Shaping a minibinder for a DUF7674 protein

A protein surface that mixes oily side chains with polar and charged groups poses an awkward chemical problem. A binder gains from covering the oily parts, but pays for every polar group it cuts off from water without supplying a new partner. Our target, a DUF7674 family protein from Achromobacter, presents such a surface, built from helices and loops.

The target sequence is: MMEVLRGFVNKFRQCEFIRCGLEDEVEYWGEDIPVMLLFARIGREIVENFDKTPLETRRWIFSLIEEGMSDPDLNLQNHVATGLLEALDGSMKRDGYAMGDEISCQLGKQSQEYLVEWQKWSN

The starting minibinder, 74 residues long, is: QTLEEAERLAKEAVELYERVKALAGNEKGGPLFPLASTVSSVIEFKEWGLVIPTIEFAESAIKALKKIEEYLKQ

The two are predicted to dock like this:
């Protein structure tokens, strides 16, 4: 099960700003960092770099997120939802962040449905 | 943010989760699905000694669980 989660995280390493963020987390906490924190870092990096991310890279990133949310492995789904999507939602809703609507439009159907439900209970 | 605060919040999150789960029953479990994962992470982060992530995840869980509890009690 850990290999599935780390394998999914590793797919994002093709994107340089995500790879650098993941490497910073491992450097700070160590190689046996709880994997949930790696998922959360991916979510934060996407928001922090969204305005500088080319459209093709945006499409690829959000397609991969939706792949995880649509995966029959519930443990993977939970890590994408609880780690990645909740961190992304919190980051894009901070004061002064301008691109929240554009990020929300890029999310796939499963991801949007999760965040709509999450927002009912997290506010 | 201290280790003592993280321990207290983690305990509160776990206890509240169990109380709300009992109120909801298995057939009402929809909104509890992601919270099981959040609470599991709180336990893992606490065992790792990660003060800030423990507090953040525990506070998130407690906030949501209190709203779910109020909904179930109506």
């Amino acid at each position: 099960m850990m290999e599935v989660l780390r394998g999914f995280v590793n797919k994002f390493r093709q994107c340089e700003f995500i790879r650098c963020g993941l490497e910073d987390e491992v450097e700070y906490w160590g190689e046996d960092i709880p994997v949930m924190l790696l998922f959360a870092r991916i979510g934060r990096e996407i928001v922090e770099n969204f305005d500088k991310t080319p459209l093709e890279t945006r499409r690829w990133i959000f397609s991969l997120i939706e792949e995880g949310m649509s995966d029959p492995d519930l443990n993977l789904q939970n890590h994408v939802a609880t780690g990645l999507l909740e961190a992304l939602d919190g980051s894009m809703k901070r004061d002064g962040y301008a691109m929240g609507d554009e990020i929300s439009c890029q999310l796939g159907k499963q991801s949007q449905e999760y965040l709509v439900e999450w927002q009912k209970w997290s506010n | 943010q201290t280790l003592e605060e993280a321990e207290r919040l983690a305990k509160e999150a776990v206890e509240l989760y169990e109380r709300v789960k009992a109120l909801a029953g298995n057939e009402k479990g929809g909104p509890l699905f992601p919270l099981a994962s959040t609470v599991s992470s709180v336990i893992e982060f606490k065992e790792w000694g990660l003060v800030i992530p423990t507090i953040e995840f525990a506070e998130s869980a407690i906030k949501a669980l209190k709203k779910i509890e109020e909904y179930l009690k109506q």

All structures and binding effects here are computed estimates that only experiments could confirm. Each round mutates the best design so far and is judged against it.

The first round makes Tyr71Ile in the binder's third helix, and predicted affinity is lower. Tyrosine rests against the target's Trp121, while the isoleucine variant cannot be placed reliably on the target. A short, branched side chain may be a poor substitute for a ring beside tryptophan. Tyr71 stays.

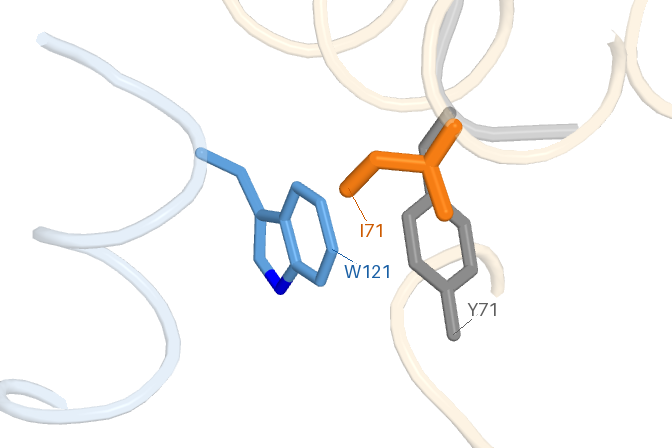
Tyr71Ile beside target Trp121, with the old side chain in gray, the new one in orange and the target in blue. Here and below, any dashes link polar atoms that lie close in one sampled model; the text counts only contacts that most of the models share.

Phe57Ile, on the same helix, also lowers predicted affinity. The phenylalanine lies against target Met36. Isoleucine may fit that flexible, nonpolar neighbor less well, though there is no dependable model of the complex to show it. The mutation is dropped.

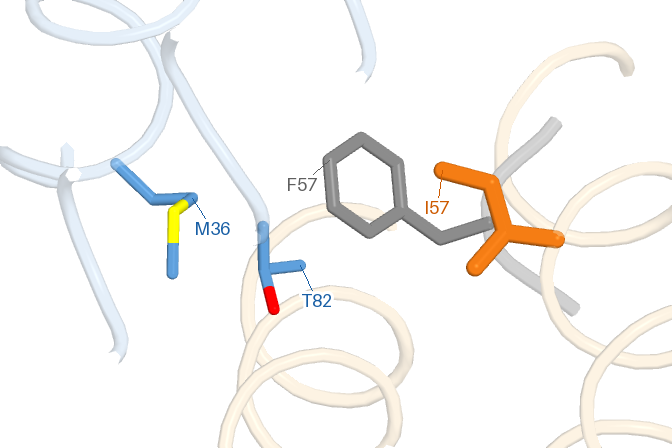
Phe57Ile with target Met36 and Thr82.

With Ser37Lys in the binder's second helix, computed affinity falls. Serine sits against target Asn78 and hydrogen bonds to it. The variant's binding position is uncertain, but a long, positively charged side chain may be hard to accommodate here. Serine remains.

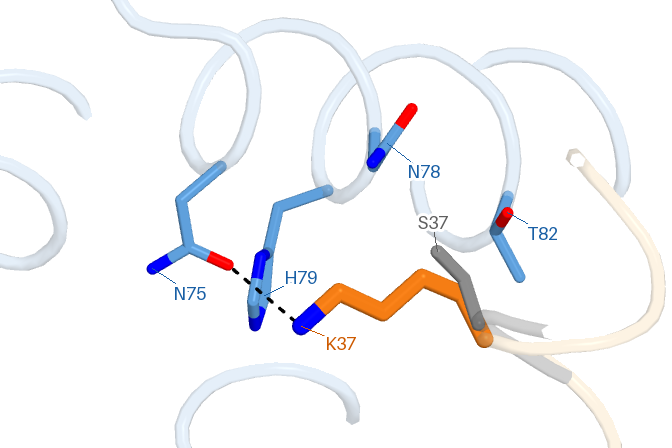
Ser37Lys among target Asn75, Asn78, His79 and Thr82.

Ser37Ala leaves predicted affinity about the same. Alanine still touches target Asn78 but has no hydroxyl, which suggests that serine's hydrogen bond is worth little overall. The starting design remains the best so far.

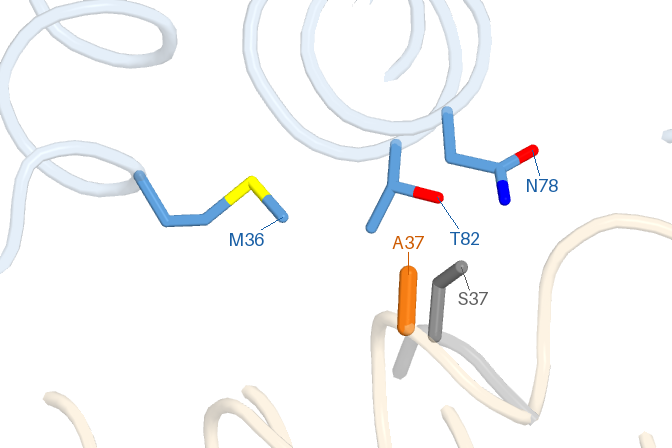
Ser37Ala near target Met36, Asn78 and Thr82.

Round five pairs Glu44Asp with Lys67Glu, and predicted affinity drops. Binder Glu44 normally contacts target Pro34, while binder Lys67 lies along target Trp121 and hydrogen bonds to the backbone of Asn123. Shortening the first or reversing the charge of the second could be responsible, and no reliable bound structure emerges. Neither is kept.

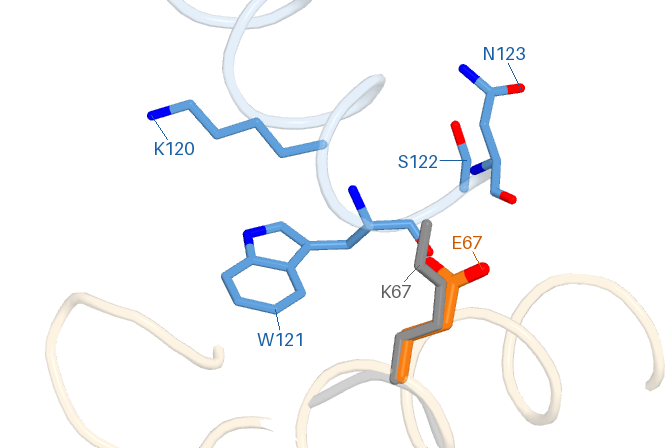
Lys67Glu, overlaid on the earlier design's pose, with target Lys120, Trp121, Ser122 and Asn123.

Trp48Lys and Pro53Ala together give lower predicted affinity. Beforehand, binder Trp48 covers the target's Asp32, Ile33 and Pro34, and binder Pro53 meets target Leu37. The variant has no clear placement, and this round cannot separate the effects of its mutations. The pair is set aside.

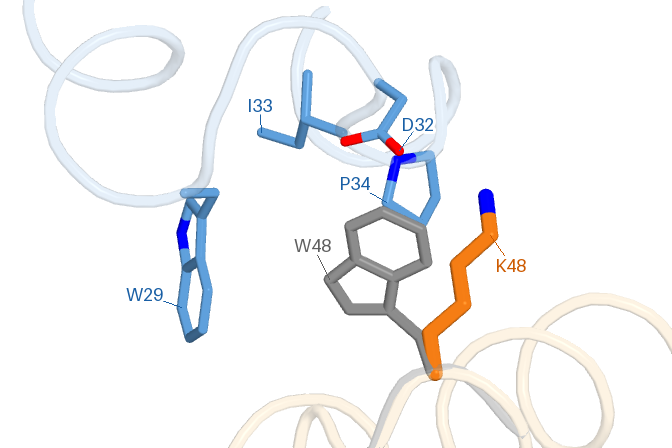
Trp48Lys, overlaid on the earlier design's pose, with target Trp29, Asp32, Ile33 and Pro34.

Next comes Ile52Glu in the third helix, and predicted affinity is higher. Neither side chain makes lasting contact with the target, and binder Lys63 loses its hydrogen bond to the backbone of target Ser122, so the contacts do not explain the gain. Glu52 is carried forward.

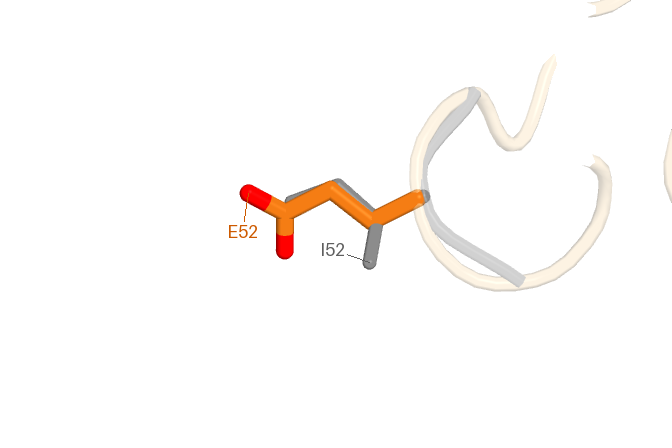
Ile52Glu, with no target residue close enough to draw.

Gly30Leu, in a binder loop, raises computed affinity. Glycine has no steady hold on the target, whereas leucine reaches Trp121, plausibly shielding more of its ring from water. Binder Phe33 also picks up target Leu74, and the bond from binder Lys63 to target Ser122 returns. Leu30 joins the best design so far.

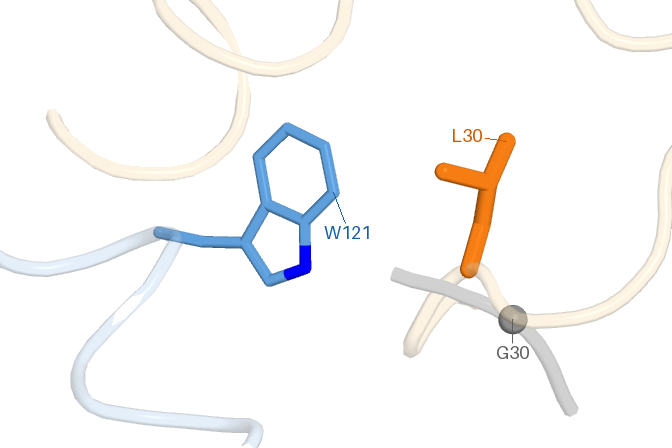
Gly30Leu beside target Trp121.

Round nine tries Trp48Lys alone, and predicted affinity is far higher. Where tryptophan simply lies over target Asp32, Ile33 and Pro34, lysine forms a salt bridge with Asp32 and a hydrogen bond to its backbone, while still touching Pro34. Its hydrocarbon stem and charged tip appear well matched to this loop, and it is kept. That casts suspicion on Pro53Ala in round six, although the surrounding design has changed since then.

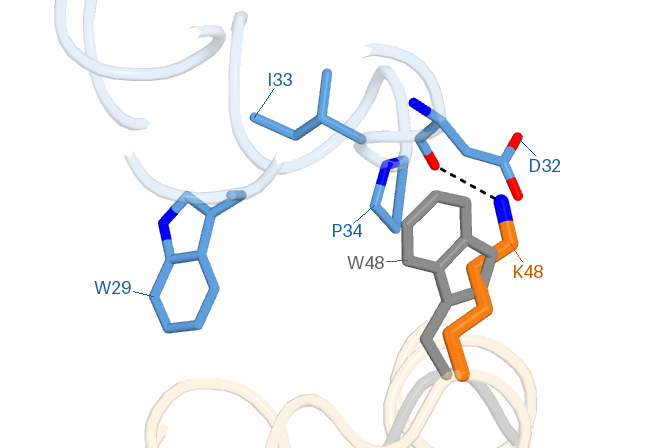
Trp48Lys with target Trp29, Asp32, Ile33 and Pro34.

Combining Glu44Lys with Phe57Leu sends predicted affinity far lower. Before the change, Glu44 touches target Pro34 and Phe57 spans target Met36 and Leu37. Afterward, the complex cannot be modelled with confidence. The charge reversal, the lost ring or both may be at fault, and both mutations are discarded.

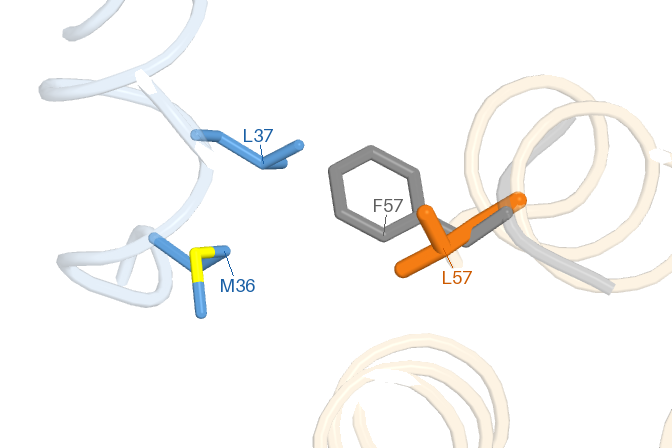
Phe57Leu, overlaid on the earlier design's pose, with target Met36 and Leu37.

Thr38Lys, in the second helix, brings higher predicted affinity. Threonine only grazes target Thr82. The longer lysine settles against Thr82 and Trp118 and forms a salt bridge with target Glu86, a likely source of the gain. Binder Ser37 also regains its hydrogen bond to target Asn78, which had lapsed along the way. Lys38 is retained.

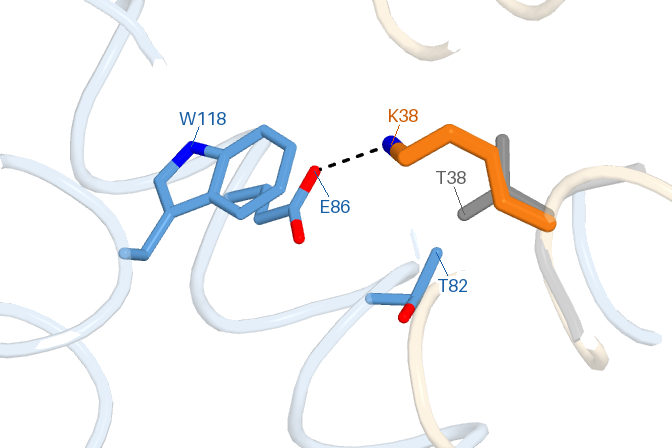
Thr38Lys with target Thr82, Glu86 and Trp118.

When Phe33Pro and Ser37Ala are made together, modelled affinity rises. Proline, like the phenylalanine it replaces, just brushes target Asn78. Alanine gives up serine's hydrogen bond and lightly touches target Met36, Asn78 and Thr82. Nearby, binder Pro34 gains target Ala81, and binder Lys38 hydrogen bonds to target Thr82 while leaving Trp118. The helix may be seating differently, but neither mutation can take the credit alone. Both go forward.

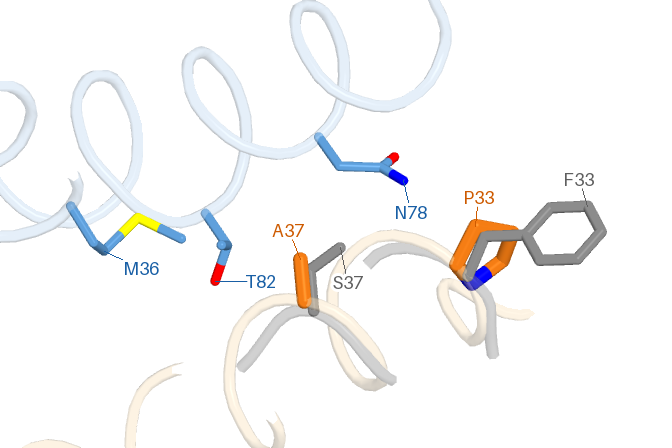
Ser37Ala and Phe33Pro near target Met36, Asn78 and Thr82.

Leu30Arg lowers predicted affinity. Arginine keeps no stable contact where leucine meets target Trp121, and neighboring binder Pro31 loses that ring too. Among other shifts, binder Lys38 loses its hydrogen bond to target Thr82, while binder Lys63 settles against the target's last residues. The loop seems better served by a nonpolar side chain, and Leu30 stays.

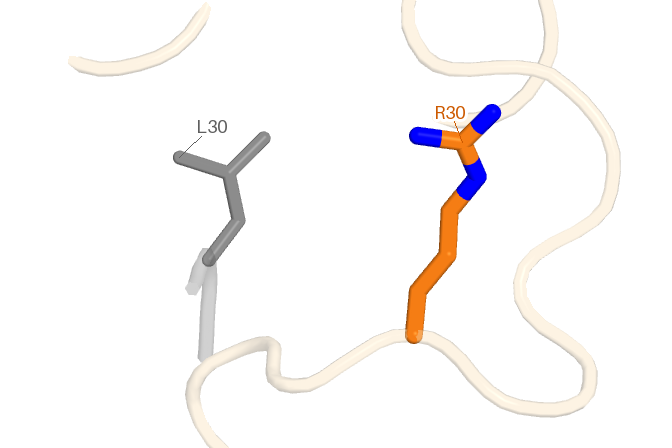
Leu30Arg, with the old binder overlaid on the new pose and no target residue close enough to draw.

After Ala37Val, predicted affinity is essentially unchanged. Valine replaces alanine's glancing contacts with firmer ones at target Asn78 and His79, but binder Lys38 loses its hydrogen bond to target Thr82. These effects may cancel, and Ala37 remains.

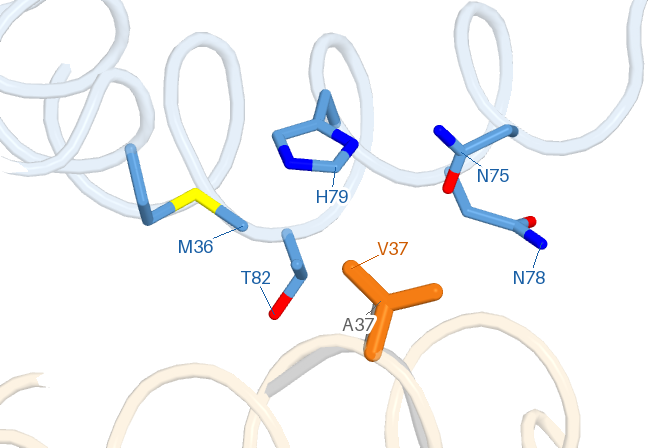
Ala37Val among target Met36, Asn75, Asn78, His79 and Thr82.

Ala37Leu with Tyr71Phe also leaves computed affinity about level. Leucine fills more space than alanine, meeting target Met36, Asn78, His79 and Thr82, while binder Lys38 loses hold of Thr82. Phenylalanine preserves tyrosine's contact with target Trp121, suggesting that the ring matters more than the hydroxyl. Neither is adopted.

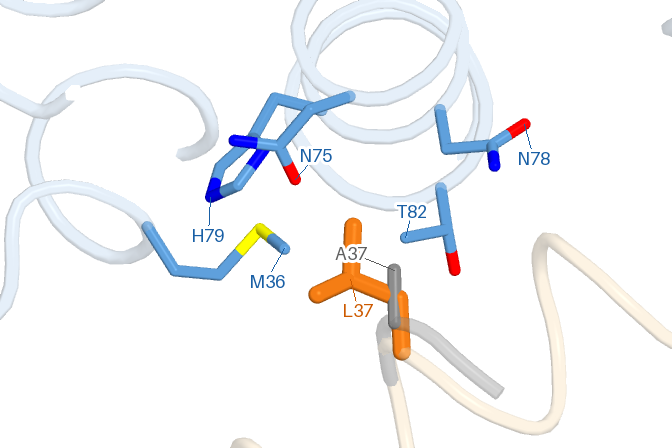
Ala37Leu among target Met36, Asn75, Asn78, His79 and Thr82.

For Lys38Met with Pro53Tyr, predicted affinity is far lower. Methionine touches target Thr82 and Trp118 but lacks lysine's salt bridge to Glu86 and hydrogen bond to Thr82. Tyrosine contacts target Trp29 and Leu37, just as proline does. The lost charge pair is a tempting explanation, though tyrosine's bulk could also contribute. The pair is dropped.

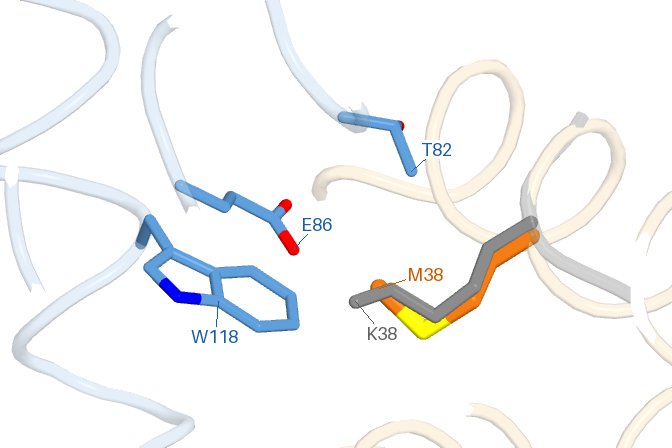
Lys38Met with target Thr82, Glu86 and Trp118.

Phe57Glu plus Lys63His yields about the same predicted affinity. Glutamate gives up the ring's contacts with target Met36 and Leu37 and sits near the like charge of target Glu86. Histidine keeps lysine's bond to the backbone of target Ser122, rests against that residue and adds a bond to the Asn123 backbone. Binder Lys38 loses its hydrogen bond to target Thr82. Histidine's gains may offset the losses, but that remains an inference, and neither mutation is kept.

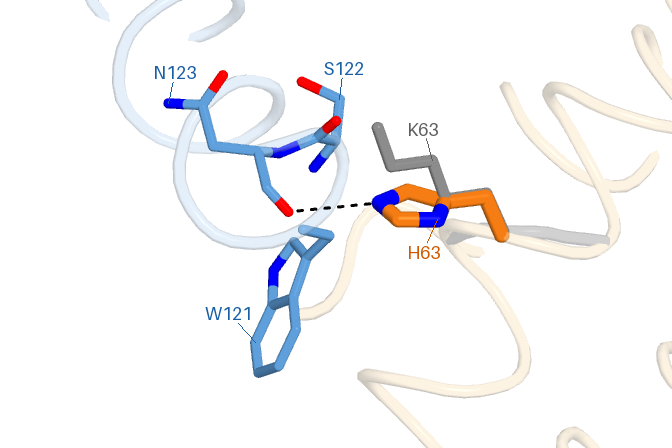
Lys63His with target Trp121, Ser122 and Asn123.

The best design overall comes from round twelve and carries Gly30Leu, Phe33Pro, Ser37Ala, Thr38Lys, Trp48Lys and Ile52Glu. Its predicted affinity is far higher than that of the starting design, and its interface is modelled with confidence.

Its sequence is: QTLEEAERLAKEAVELYERVKALAGNEKGLPLPPLAAKVSSVIEFKEKGLVEPTIEFAESAIKALKKIEEYLKQ

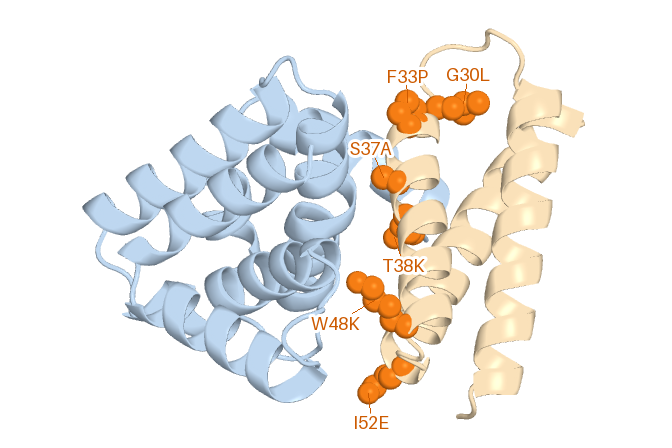
The whole final complex, with the target in pale blue, the binder in pale orange and side chains that differ from the start as orange spheres.

For this target, the predictions favor nonpolar cover combined with well-placed positive charges. Binder Leu30, Pro31, Ala64, Lys67, Ile68 and Tyr71 surround target Trp121, with a nonpolar side chain preferred at position 30 and an aromatic ring at 71. Binder Phe45, Leu50, Pro53 and Phe57 cover the patch formed by target Trp29, Pro34, Met36 and Leu37. Lysines at binder positions 48 and 38 pair with target Asp32 and Glu86 respectively, and Lys48 brings the largest predicted gain of any single mutation. Glutamate is favored over isoleucine at binder position 52, for reasons the contacts leave open.

Binder position 37 accepts serine, alanine or somewhat larger nonpolar residues, with no predicted reward for extra bulk. The predictions argue against lysine there, arginine at 30, and isoleucine at 57 or 71. They also suggest caution about replacing binder Lys38, Glu44, Pro53 or Lys67, though those losses appear only in paired mutations.